# Tuning a helical minibinder against a DUF4920 protein

The target is a DUF4920 domain-containing protein from Pseudoalteromonas, or possibly one domain of it. The binding site spans a set of strands rich in lysine and arginine, plus a neighboring helix.

Target sequence: MKAGTTLAMMVCALMFSQLAIGKTYNGGADKSKLVSISQLLSDAQRYTTQTATIQGTITRVCKKRGCWMQLASDQKFQSLRVKVRDGDMVFPMTAQGKTAYATGTLKIKPLTLEQTNQKRTAQNLSPVDTPEVMHLFIPTAVTIED

Our starting minibinder has 65 residues, and its first helix makes most of the contacts: DPELEDMYYEMIVFEIHVEDLEEKARQQGASPALRRLIAERRREAEEYKRRYMRVYRERLRQMQQ

A model of the two together, with the target as the first chain:
């Protein structure tokens, strides 16, 4: 009775520890700086220098090196790619479907018109006459929750 | 087309990395080591761009049916 009870409690504690602990990178995201993806993108220039924390469901992770993840926005049909320097953080494929928090800054890459329309072709969209920008979120810390 | 989109992102990321190194060289001067690194990264970016353009042109042909 006592030995069986002790073993069951240890197993439950270990399972709770595994389930309660998500994956953290560089000490985990600073949730006190939370800004929605839609708010961040609507004020993009501010967030190129001001640190923020974004939140979203992970829809895809890089298969090869795990060096990026795509986060769904709070707005439909909007998402944001979180891109790390190679080897800095490695996001596991098993993170897809989980909620991530990422603390960092926004990179705004102006595109040429040709680059804009190559991107739009990749998205099955019609060409445009005005160059667009590409956004990347560059994290310093990440938390992936179960 | 998620594969073409992912390849596009990678092509642009290679370009960003080259641009960052070139800016560093303008601000601080280019050591021989930095010049070699820029040349290496530029070759990698051009190689990836060629790979992307092959897939892109094929997809464009498929769309022109």
């Amino acid at each position: 009775m006592k030995a069986g009870t002790t073993l069951a409690m240890m197993v439950c504690a270990l399972m709770f520890s595994q389930l309660a602990i998500g994956k953290t990178y560089n000490g985990g995201a600073d949730k006190s700086k939370l800004v929605s993806i839609s708010q961040l993108l609507s004020d993009a220039q501010r967030y190129t220098t001001q640190t923020a924390t974004i939140q979203g469901t992970i829809t895809r992770v890089c298969k090869k090196r795990g060096c990026w993840m795509q986060l769904a926005s709070d707005q439909k049909f909007q998402s944001l790619r979180v891109k790390v320097r190679d080897g800095d953080m490695v996001f596991p494929m098993t993170a897809q479907g989980k909620t991530a928090y990422a603390t960092g800054t926004l990179k705004i890459k102006p595109l040429t018109l040709e680059q804009t329309n190559q991107k739009r072709t990749a998205q099955n969209l019609s060409p445009v006459d005005t160059p667009e920008v590409m956004h990347l979120f560059i994290p310093t810390a990440v938390t992936i929750e179960d | 087309d998620p594969e073409l989109e992912d390849m596009y992102y990678e092509m642009i990321v290679f370009e960003i990395h080259v641009e960052d190194l070139e800016e560093k060289a303008r601000q601080q001067g280019a050591s021989p080591a930095l010049r070699r690194l820029i040349a290496e990264r530029r070759r990698e970016a051009e190689e990836y761009k060629r790979r992307y353009m092959r897939v892109y042109r094929e997809r464009l042909r498929q769309m022109q049916q």

All structures and binding effects here are predictions from computer-built interfaces, not measurements. Each mutant is made from the running best, initially the starting design, and compared with it.

## Along the first helix

What do two tyrosines, L4Y/D6Y, do near the binder's N-terminus? Predicted binding is essentially unchanged, and the swaps are dropped. Binder Y4 keeps leucine's contact with target A122 and adds a hydrogen bond to the Q118 backbone. Position 6 trades salt bridges with target R60 and R81 for packing around K64, R65 and C67 and a hydrogen bond to D86. The binder shifts and picks up other salt bridges, which may compensate.

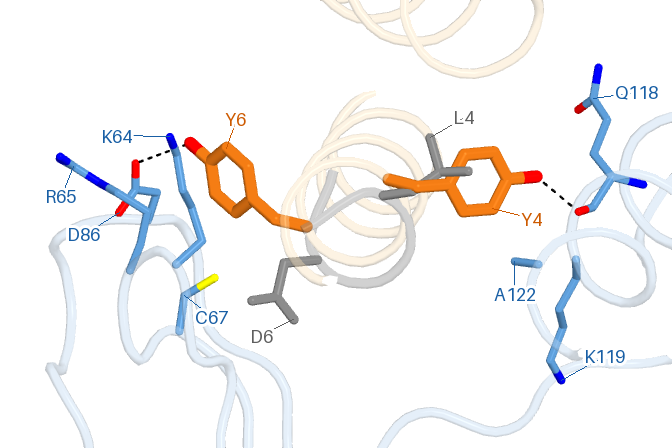
L4Y/D6Y near target K64, R65, D86 and A122, with the old binder overlaid on the new pose: old side chains gray, new ones orange, target residues blue. Throughout, dashed lines are the polar contacts of just the one model drawn; the text goes by what most predictions agree on, which may be fewer bonds.

How about a leucine in each helix, E10L/Y52L? This reduces predicted binding. Binder E10 forms salt bridges with target R65 and K83, while Y52 only grazes Q118. Neither leucine holds a lasting contact, and the pair cannot show which swap matters.

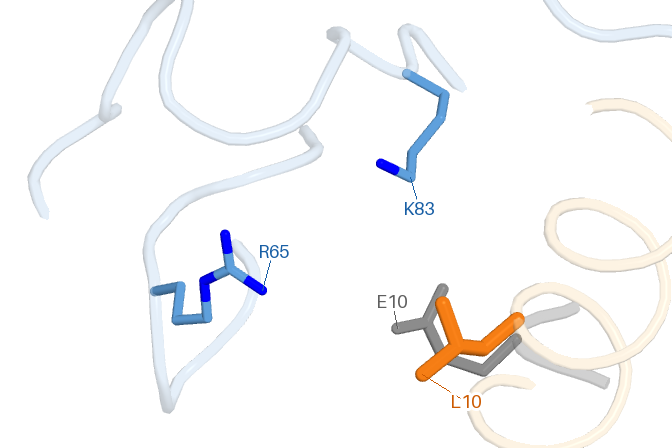
E10L beside target R65 and K83.

And if two side chains turn more polar, with Y8E/I16S? Predicted binding is reduced. Binder Y8 lies against target Q115, Q118 and K119; glutamate keeps the latter two and moves its hydrogen bond from the Q115 backbone to that of K119. Binder S16 still touches target K109 but hydrogen-bonds to K107 instead of packing against it. Lost nonpolar surface at either position could be responsible.

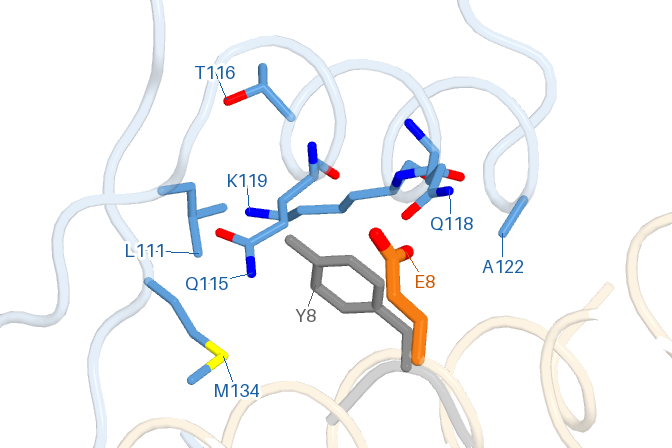
Y8E among target Q115, Q118 and K119.

What happens when E15K reverses a charge? Predicted binding falls sharply. Binder E15 makes a salt bridge with target K109 and a hydrogen bond to Q115. Lysine loses both and brings positive charge toward K109, a likely poor match. The binder's E10 also loses its bridge to target K83.

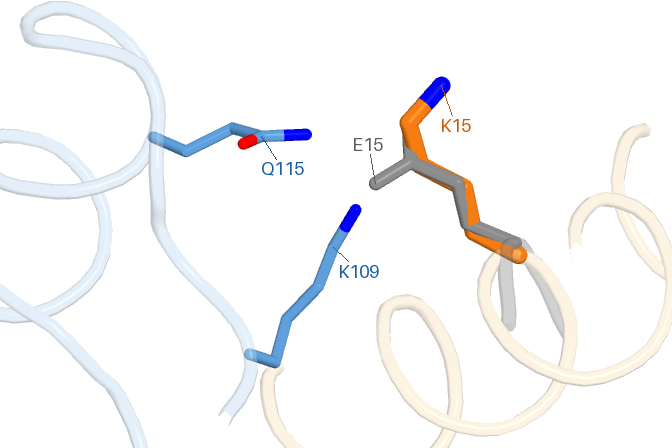
E15K with target K109 and Q115.

What does trimming a ring with Y8A do? The mutant's predicted binding is greatly reduced. Alanine only brushes target Q118 and A122, giving up tyrosine's broad packing and hydrogen bond, and binder I12 and E15 lose contact with target K109. The ring may help seat this whole stretch of helix.

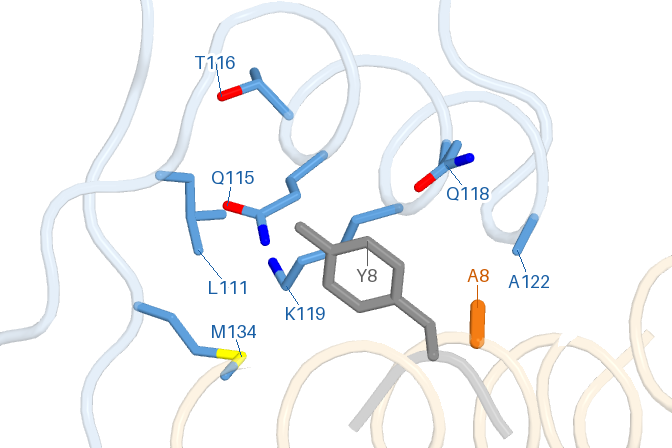
Y8A facing target Q115, Q118, K119 and A122.

## Where both helices meet the target

How does M11K/Y56W fare? It lowers predicted binding. Binder position 11 skims target Q118 before and after. On the second helix, tryptophan retains Y56's packing against target T121 but loses Q118, despite its larger ring. The bridge from binder E15 to target K109 also disappears, though neither swap can be singled out.

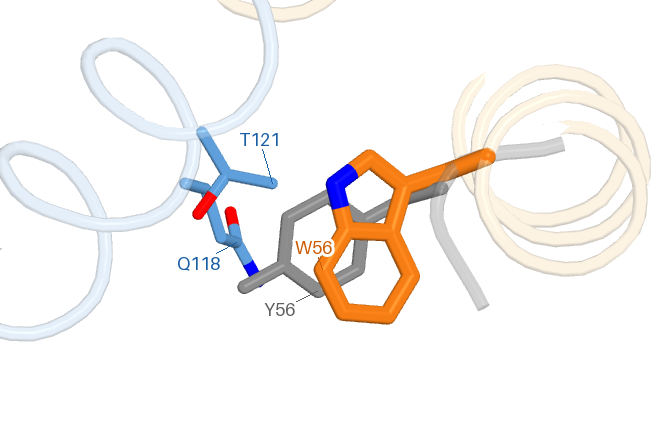
Y56W next to target Q118 and T121.

What about two aromatics, E15Y/M53F? Predicted binding is strongly reduced. Binder F53 rests against target Q118, which methionine hardly reaches, but Y56 loses that contact. Binder Y15 replaces neither of glutamate's bonds to target K109 and Q115. Together with E15K, this suggests that position 15 needs its acid.

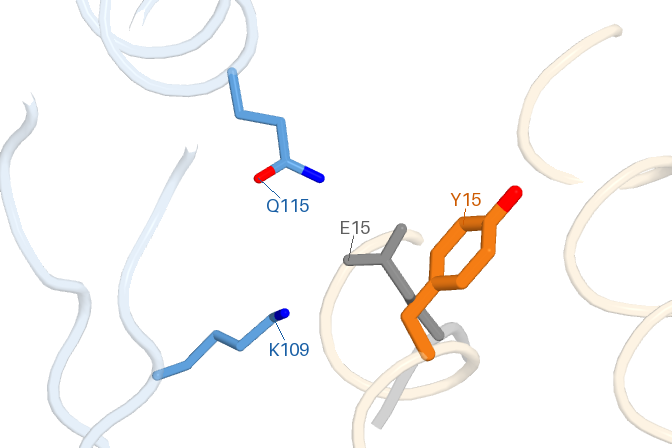
E15Y near target K109 and Q115.

What does E10L do alone? Predicted binding is reduced, so this swap is harmful even without Y52L. Leucine gives up the salt bridges to target R65 and K83, apparently with nothing to offset them.

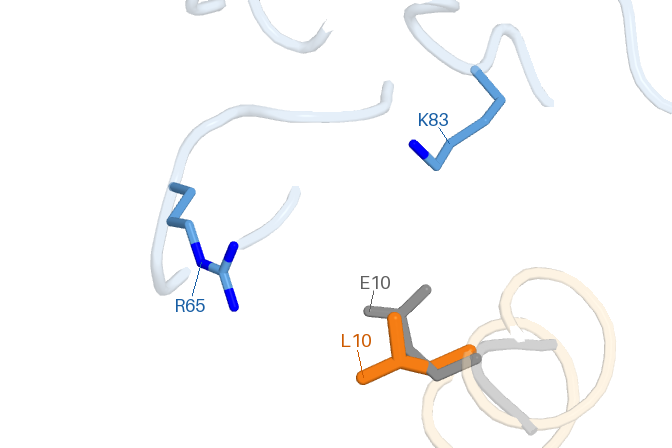
The single swap E10L, with target R65 and K83.

Does E5Q/Y56H make a difference? Predicted binding stays about level, and the starting design remains the running best. Binder Q5 loses glutamate's hydrogen bond to target Q123 but packs against A122 and Q123. Binder H56 keeps target T121 and loses Q118, as tryptophan did, so that loss alone probably does not explain M11K/Y56W.

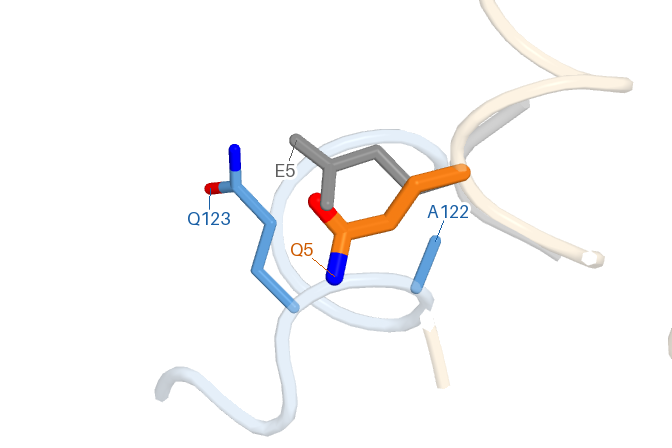
E5Q beside target A122 and Q123.

## Across the target's basic strands

What follows from removing one carbon with I16V? Predicted binding is effectively unchanged, and isoleucine stays. Valine packs against the same target lysines, K107 and K109, whose long carbon stems can accommodate a nonpolar neighbor.

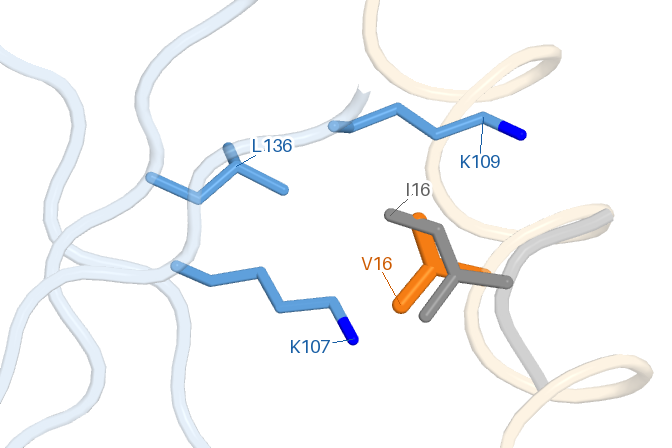
I16V with target K107, K109 and L136.

How does the interface respond to I16E/M63Q? With a large reduction in predicted binding. Binder E16 gains a salt bridge to target K107 but stops packing against K109, and Q63 loses methionine's contact with target T121. Binder E15 loses both its bonds, and E10 its bridge to target K83. Either swap may contribute, but one new charge pair evidently does not cover the losses.

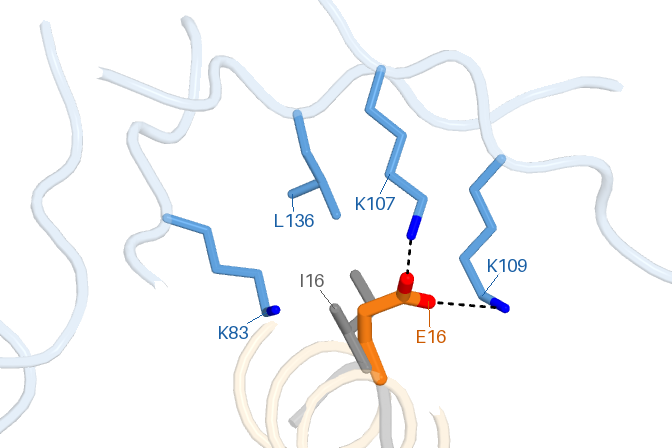
I16E near target K107 and K109, with the old binder overlaid on the new pose.

What if E19G removes a side chain altogether? Predicted binding barely moves, and the swap is set aside. Glycine loses the salt bridge to target K109. Binder E15 still pairs with that lysine, which may make a second acid dispensable.

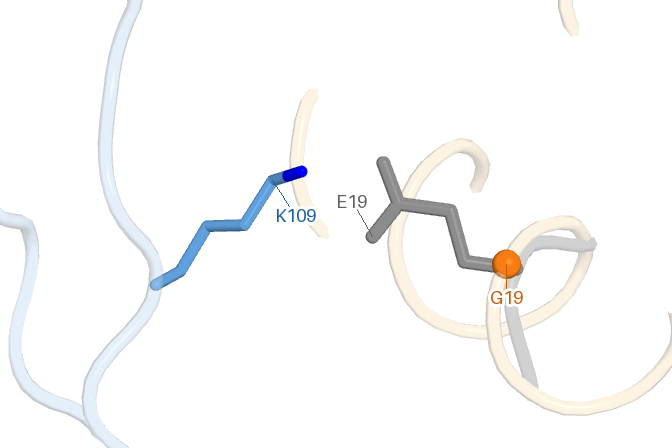
E19G opposite target K109.

What does an aromatic do in E10Y? It leaves predicted binding about the same and is not kept. Tyrosine loses the bridges to target R65 and K83, as leucine does, and only lightly touches C67 and W68. The bridges are therefore not essential in the model, and the contacts do not clearly explain why tyrosine is tolerated while leucine is not.

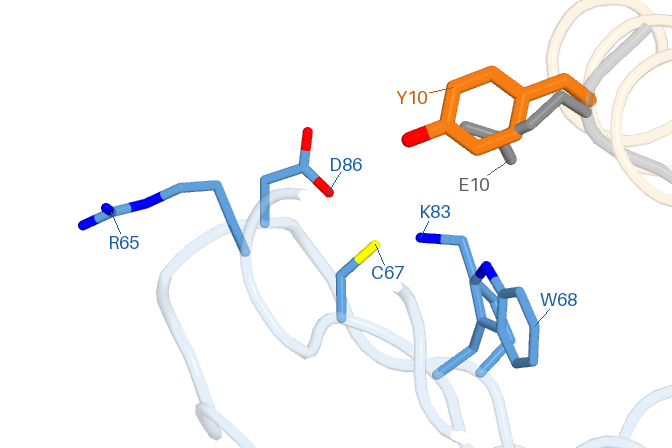
E10Y amid target R65, C67, W68 and K83.

And a branched side chain, with E19I? Again there is no real change in predicted binding, so glutamate stays. Isoleucine merely grazes target K109, further evidence that this salt bridge adds little.

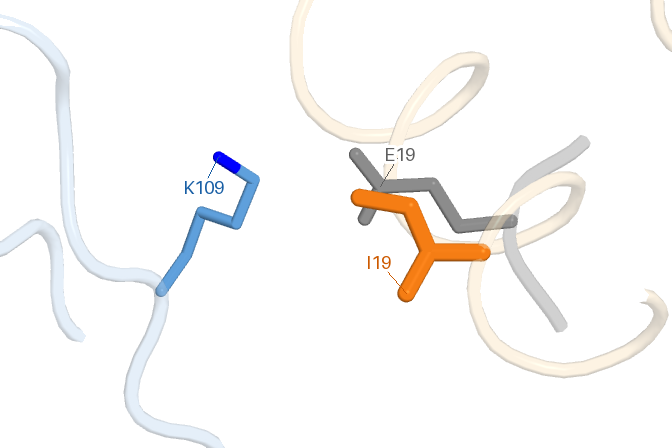
E19I alongside target K109.

## The first helix's aromatic pair

What comes of removing a hydroxyl with Y9F? Predicted binding is improved, making this the running best. Binder Y9 packs against target R81, M134 and L136; phenylalanine keeps these and adds W68 and K83. Tyrosine's hydroxyl has no hydrogen bond to the target, so a plain ring may settle better among these nonpolar groups and lysine and arginine stems.

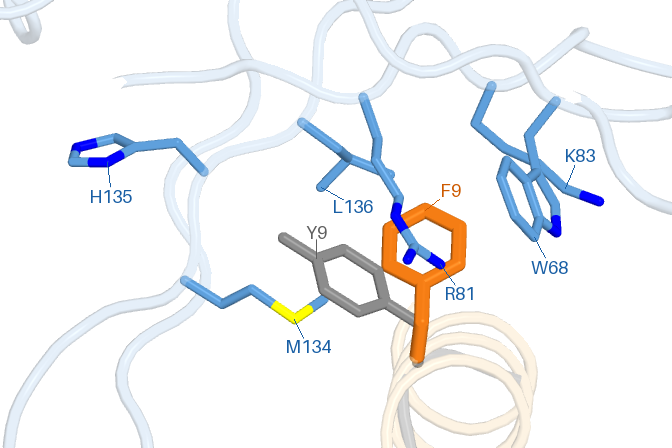
Y9F surrounded by target W68, R81, K83, M134 and L136.

With F9 in place, what does P2H/Y8F do? It improves predicted binding, and both swaps are kept. Binder H2 packs against target R60, which proline scarcely touches. Binder F8 gives up the hydrogen bond to the target's Q115 backbone, but retains tyrosine's packing and adds L111. The hydroxyl seems expendable, although the gain cannot be assigned to either swap.

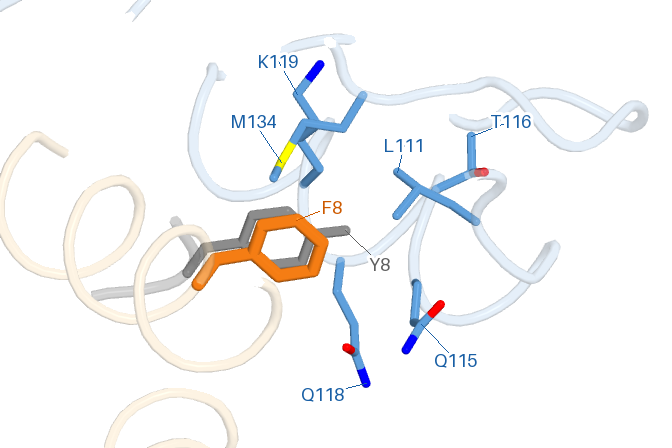
Y8F against target L111, Q115, Q118 and K119.

## What this target wants

The overall best design carries P2H/Y8F/Y9F. Its modelled interface is confident, and its predicted binding is greatly improved over the start.

Final sequence: DHELEDMFFEMIVFEIHVEDLEEKARQQGASPALRRLIAERRREAEEYKRRYMRVYRERLRQMQQ

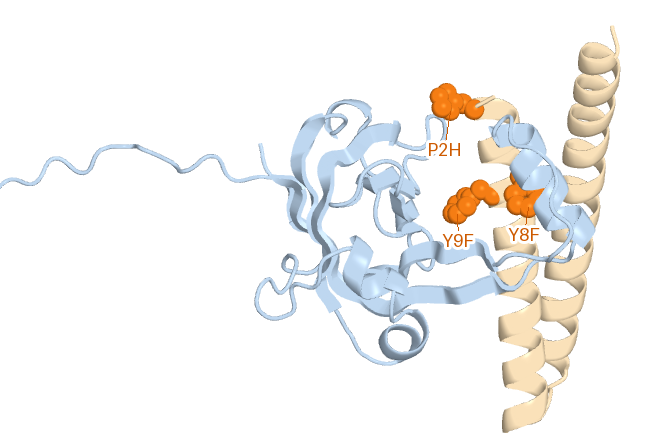
The final complex, with the target pale blue, the binder pale orange and side chains that differ from the start as orange spheres.

The predictions favor two rings on the binder's first helix: phenylalanine at 9, against the target's strands around W68, M134 and L136, and an aromatic at 8, against its helix from Q115 to K119. They also favor glutamate at binder position 15, paired with target K109 and Q115, and a branched nonpolar residue at 16, against target K107 and K109. Histidine at 2 is in the best design but untested alone.

Charge pairs are not equally valuable in these models. Binder position 19 tolerates losing its acid, and position 10 accepts glutamate or tyrosine. The predictions argue against alanine at 8, leucine at 10 and lysine at 15. Evidence from paired swaps also cautions against glutamate at 8, tyrosine at 15 and polar residues at 16.